Engineer: The target is a DUF1330 domain-containing protein from Hyphomicrobiales: MTKYLIEILLPAPDSDAHSRFDAVRSELTDKFGGATLYINAPAEGLWSEGGAIEKDRIIVVEVMADDLDREWWTSYRKALEIRFEQNEIVVRSTAIDRL

The starting nanobody, numbered sequentially along its chain, is: EVQLLESGGGLVQPGGSLRLSCAASGFHIRLPIMSWVRQAPGKGPEWVSGIHGIIGSTYYADSVQGRFTISRDNSKNTLYLQMNSLRAEDTAVYYCARHRDLDPEKFGDLSAIDSRGQGTLVTVSS

Modelled complex:
Amino acid sequence: MTKYLIEILLPAPDSDAHSRFDAVRSELTDKFGGATLYINAPAEGLWSEGGAIEKDRIIVVEVMADDLDREWWTSYRKALEIRFEQNEIVVRSTAIDRL
Amino acid sequence: EVQLLESGGGLVQPGGSLRLSCAASGFHIRLPIMSWVRQAPGKGPEWVSGIHGIIGSTYYADSVQGRFTISRDNSKNTLYLQMNSLRAEDTAVYYCARHRDLDPEKFGDLSAIDSRGQGTLVTVSS
């Protein structure tokens, strides 16, 4: 059965300001029935020849959806760019089989 | 099923105030862009005000700026329009409306609306 895995790449702040991420999780849970949040941080020793920057951590939010509403996702991405004060937030999708 | 139920309309004197409510069901009001649209007798529909569910920003038509305030109570799934300093030209049926997507550049674009209620009549007359 074909589903869509949507991934949103969000910048991780350097403080305990989890409220913006909780809002994203809550919104996507309300719309799709669930969202999973993963925290991915670059290994500082692997990319630190010019110095390490802890503020480059990325949080990945995952949503599984039955359909891919491209207009809704495009407009949600733009709303997140405003909320997170980013010029660009990556949203990507992959067709998957859910077993 | 999506439902939008407006209430709070009535007869009011010029300079008066009125608060409209829109009870929503079948979706969470905190997600979409929501708008108030009005239609005066013999005229086409006119967008009045909108609120972006995700961002929380509010927008107003020039004709109501400074007099009307859109708000919501997400715990009650209800949208509000506080109307102050009412004028005869505000007489209309007022509709609560939901937008299809989250594009803030489509405030004022009536073709972006995918659902609306039955409306509530506001009459401003002395």

Analyst: All structures and binding changes here are computed predictions, unconfirmed by measurement.

Engineer: If we swap in L102N, in CDR3, does the binder hold the target any differently?

Analyst: Yes, its predicted hold is far weaker. L102 rests against the target's helical W72, S75 and Y76, with a backbone hydrogen bond to S75. The asparagine design has no reliable pose, probably because a polar amide suits that aromatic patch poorly.

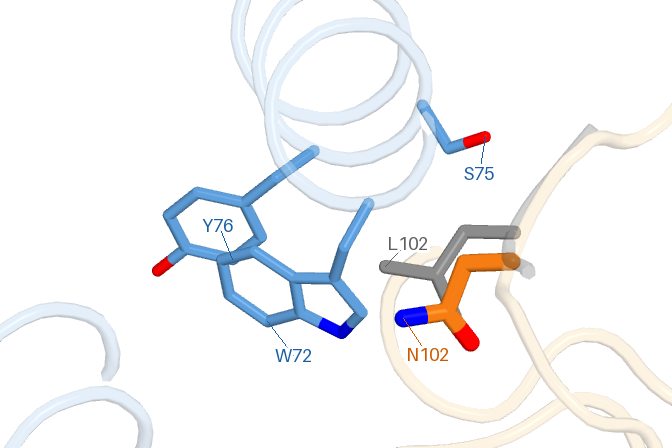
L102N beside target W72, S75 and Y76, with the old side chain gray, the new one orange and target residues blue. Here and below, any dashes link polar atoms that lie close in one sampled model; the text goes by what most predictions agree on, which may be fewer bonds.

Engineer: Would ordering I55L, in CDR2, give me a better binder?

Analyst: Yes, a better one by prediction, and it becomes the parent. Both side chains meet target A79 and I82, so the contacts don't explain the gain. Leucine's branching may fit that hydrophobic surface more comfortably.

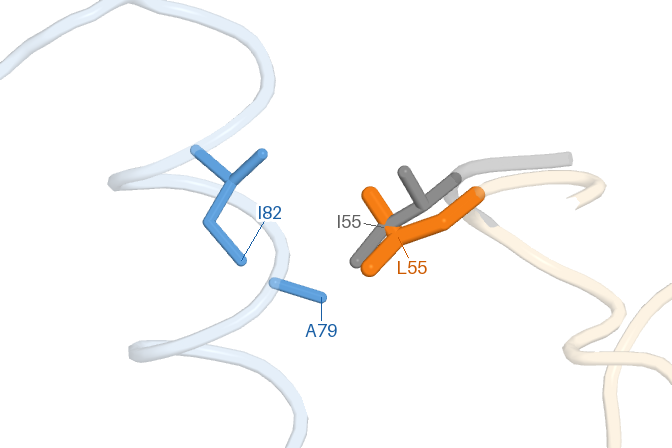
I55L beside target A79 and I82.

Engineer: Would replacing the parent with D101G, in CDR3, improve our hit?

Analyst: No, it's a predicted setback. D101 sits near the like charge of target E71 but also leans on target S75, which glycine only grazes. Losing that support may cost more than removing the repulsion gains.

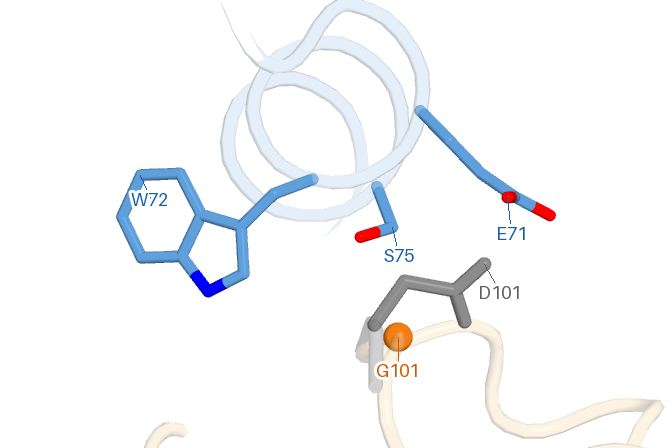
D101G with target E71, W72 and S75.

Engineer: Does L102I change the binder's hold?

Analyst: Not really; the modelled hold is similar, and the parent stays. Isoleucine still meets target W72, S75 and Y76 but loses the backbone hydrogen bond. New contacts may compensate: binder D101 and the D103 backbone hydrogen-bond to S75, and D103 forms a salt bridge with target K78.

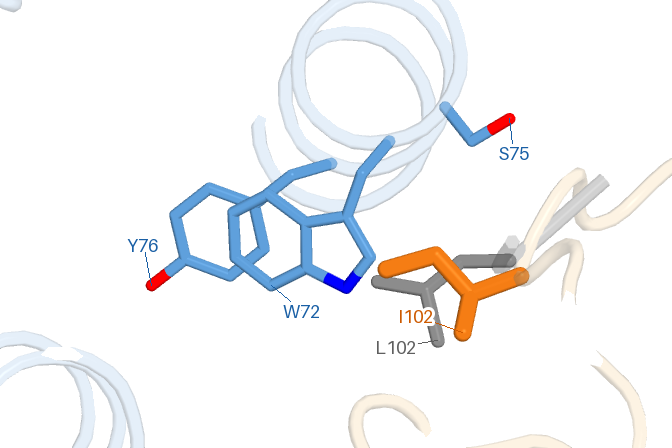
L102I against target W72, S75 and Y76.

Engineer: Would I get a better binder by ordering P32Y, in CDR1?

Analyst: Yes, it's predicted to bind better, and we carry it forward. Proline has no lasting target contact, whereas tyrosine hydrogen-bonds to target K31 and lies against W72, plausibly suiting both with its hydroxyl and ring. Binder L31 also gains a backbone hydrogen bond to W72, and binder D101 now presses against target E71.

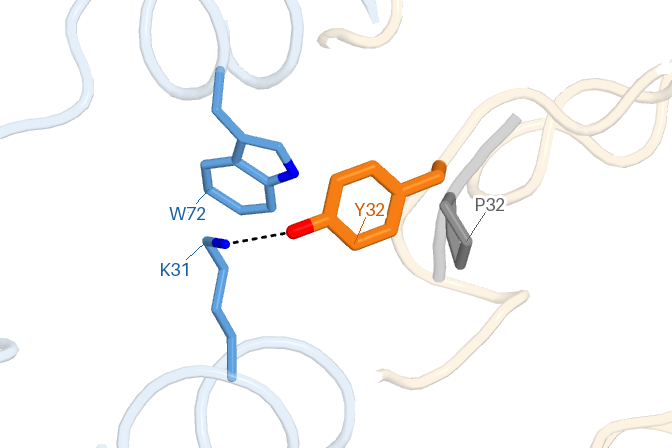
P32Y beside target K31 and W72.

Engineer: Would moving to H52V, in CDR2, improve our hit?

Analyst: No, it's a large computed setback, with no dependable pose. H52 only brushes target A79, so its contacts don't explain the loss. It may help shape the loop.

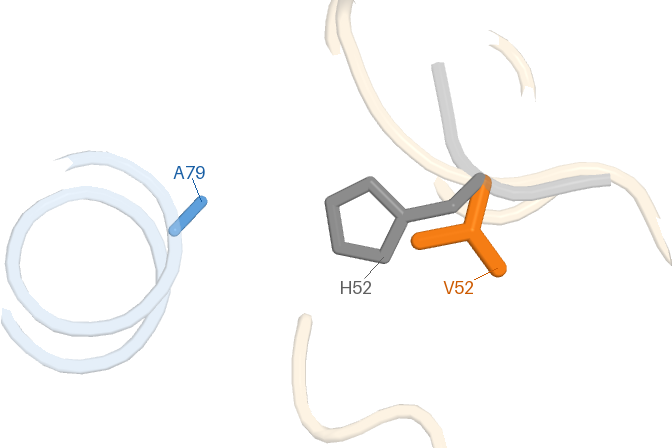
H52V laid onto the parent's pose, near target A79.

Engineer: With I54Q, also in CDR2, does the binder hold on differently?

Analyst: Not really; predicted binding is about the same, so I54 stays. Isoleucine touches target E27, Y76 and A79, and its backbone hydrogen-bonds to R83. Glutamine keeps Y76 and A79, loses E27, and both contacts and hydrogen-bonds to R83. That may offset packing lost between binder R30, L31 and D101 and target S26, D30 and E71, respectively.

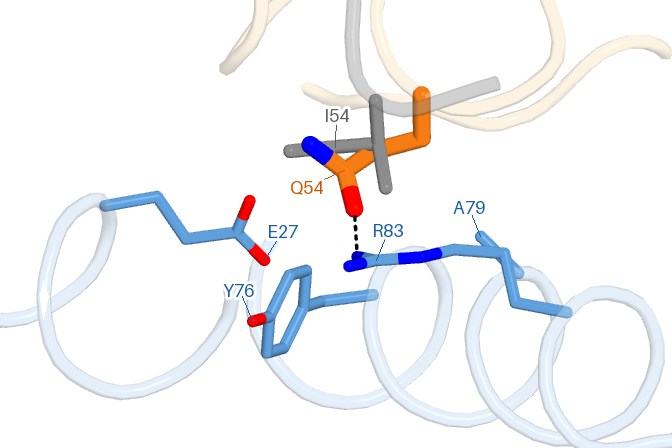
I54Q among target E27, Y76, A79 and R83.

Engineer: Would ordering R100Y, in CDR3, get me a better binder?

Analyst: No, an equivalent one is expected, and we keep arginine. Its salt bridge to target E71 gives way to tyrosine resting against the same residue, apparently a fair exchange.

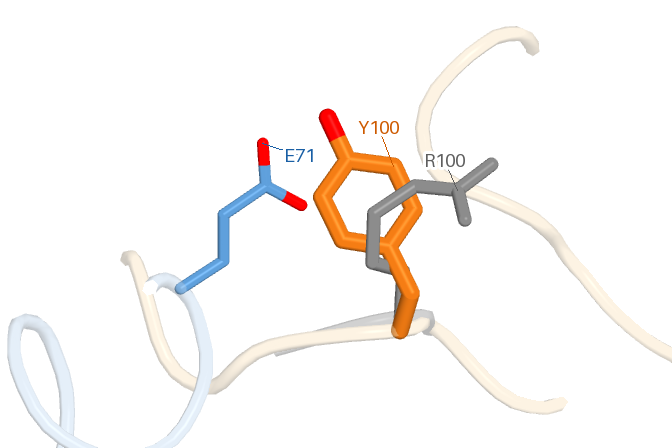
R100Y beside target E71.

Engineer: Would trading the parent for R30Y, in CDR1, improve our hit?

Analyst: No, it's modelled as a lateral change, so the parent stands. R30 lies along target S26 and E27, hydrogen-bonds to S26 and forms a salt bridge with target D30. Tyrosine contacts E27 and D30 and hydrogen-bonds to D30 and the S26 backbone, suggesting that a large, neutral hydrogen-bond donor can stand in for the charge.

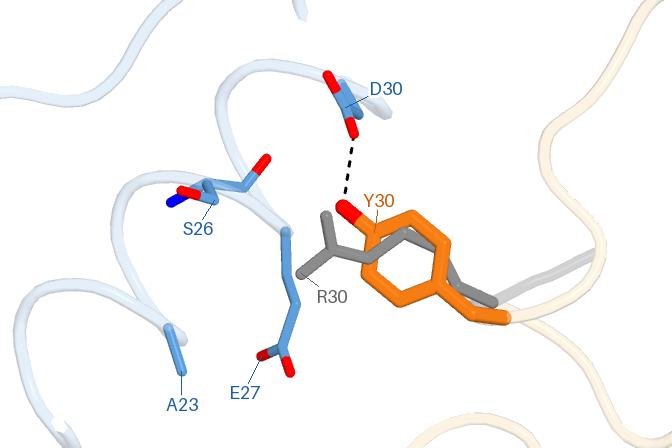
R30Y with target A23, S26, E27 and D30.

Engineer: If we swap in L55I, does the hold change?

Analyst: Yes, the predicted hold weakens, so leucine stays. Target A79 and I82 remain in contact either way. This reversal agrees with the earlier comparison and again suggests that side-chain shape matters.

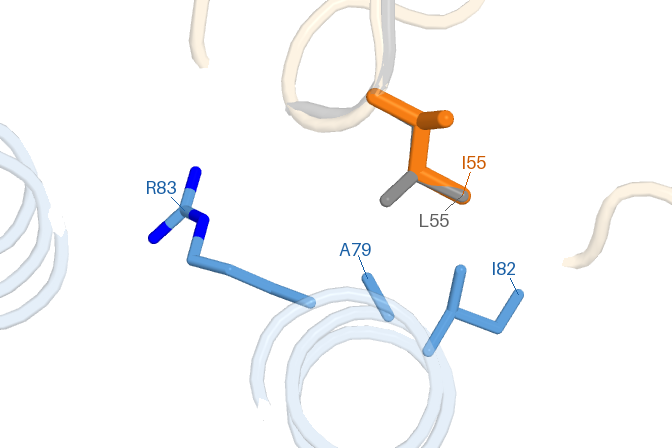
L55I near target A79, I82 and R83.

Engineer: Would L102W be a better binder to order?

Analyst: No, a far worse one by prediction. Leucine fits against target W72, S75 and Y76, but the tryptophan design cannot be placed with confidence. Its double ring is probably too bulky there.

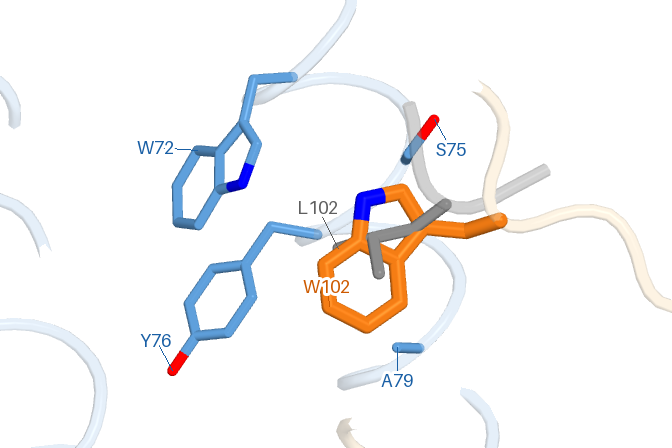
L102W with target W72, S75, Y76 and A79.

Engineer: Would switching to R30G improve our hit?

Analyst: No, it's a large predicted setback. Glycine keeps no stable contact with the target. With no side chain, it gives up arginine's hydrogen bond to target S26, its packing along S26 and E27, and its salt bridge to D30.

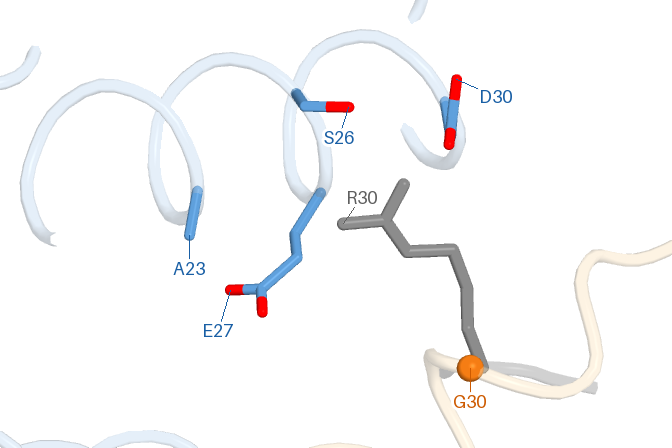
R30G near target A23, S26, E27 and D30.

Engineer: If we put D101G into the present parent, does it hold any differently?

Analyst: Yes, it's predicted to hold on better, and it becomes the parent. Glycine only skims target E71 and S75, where aspartate presses on both. The parent in which this substitution fares worse differs only in lacking P32Y. With Y32 present, D101 lies against E71, so relieving charge repulsion may now outweigh the lost packing.

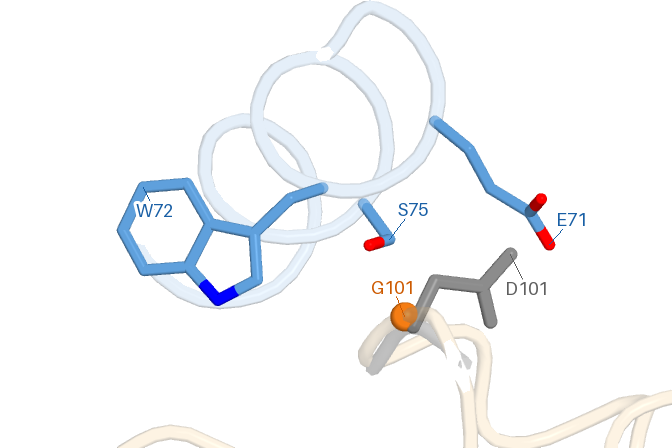
D101G beside target E71, W72 and S75.

Engineer: Would ordering R100E give me a better binder than that?

Analyst: No, a far worse one is expected. The salt bridge to target E71 is replaced by neighbouring negative charges, which likely repel.

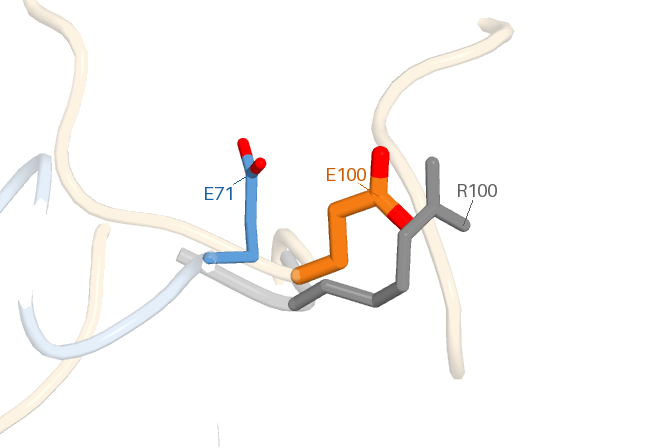
R100E beside target E71.

Engineer: Would exchanging the parent for R30L improve our hit?

Analyst: No, the computed setback is large, and no convincing pose emerges. Leucine's side chain cannot reproduce arginine's polar bonds to target S26 and D30, which may be why tyrosine is tolerated here while leucine and glycine are not.

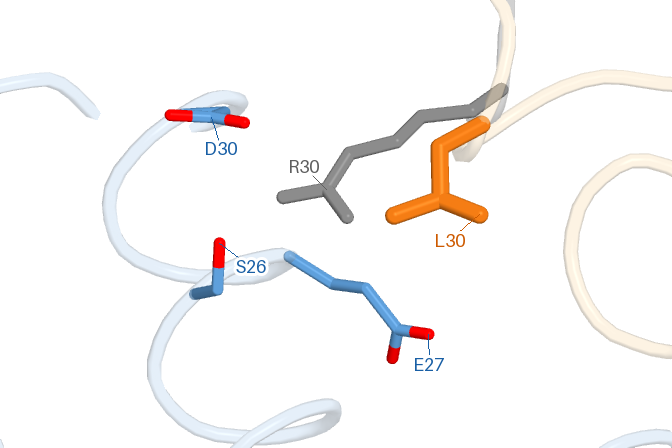
R30L with target S26, E27 and D30.

Engineer: Does swapping in I54F alter the hold?

Analyst: Yes, the predicted hold drops sharply. Isoleucine nestles among target E27, Y76 and A79, whereas the phenylalanine design has no trustworthy placement. Since flexible glutamine is tolerated, the rigid ring probably crowds the site.

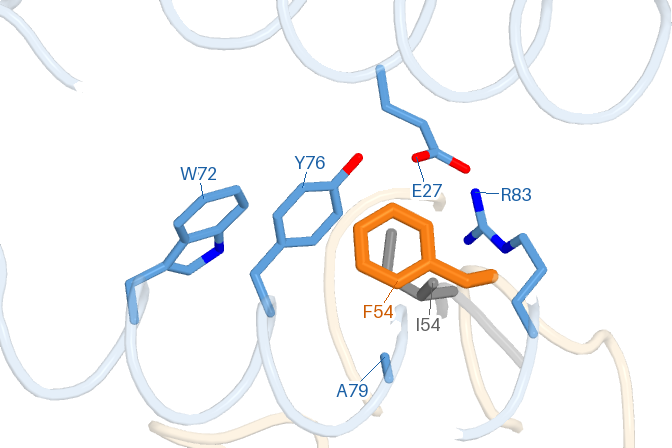
I54F among target E27, W72, Y76, A79 and R83.

Engineer: Which design comes out best overall?

Analyst: P32Y+I55L+D101G, predicted to bind far better than the start, with moderate confidence in its modelled interface: EVQLLESGGGLVQPGGSLRLSCAASGFHIRLYIMSWVRQAPGKGPEWVSGIHGILGSTYYADSVQGRFTISRDNSKNTLYLQMNSLRAEDTAVYYCARHRGLDPEKFGDLSAIDSRGQGTLVTVSS

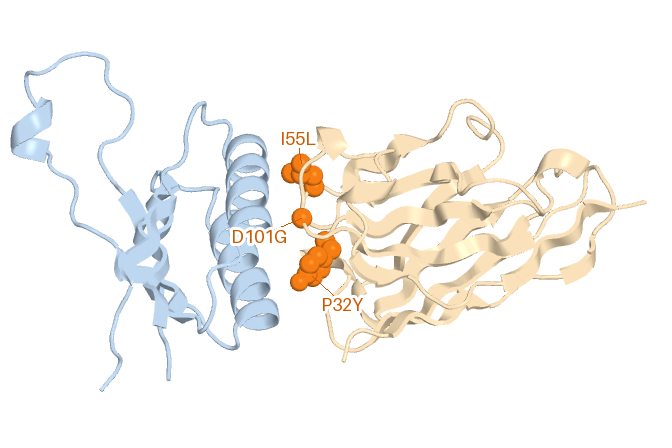
The whole final complex, with the target pale blue, the binder pale orange and side chains that differ from the start as orange spheres.

Engineer: So what does this target want from a binder?

Analyst: The predictions favor medium-sized aliphatic side chains against its helical surface: leucine or isoleucine at binder 102 for target W72, S75 and Y76, and leucine over isoleucine at 55 for A79 and I82. Binder 54 accepts isoleucine or glutamine.

In CDR1, they favor a large hydrogen-bond donor at 30, arginine or tyrosine, facing target S26 and D30, and tyrosine at 32 to reach target K31 and W72. Binder H28 and L31 also make contact, though no substitution tests them. Near target E71, they favor arginine or tyrosine at binder 100, and glycine at 101 only alongside Y32.

They argue against glutamate at 100, large rings at 54 or 102, asparagine at 102, glycine or leucine at 30, and valine in place of H52.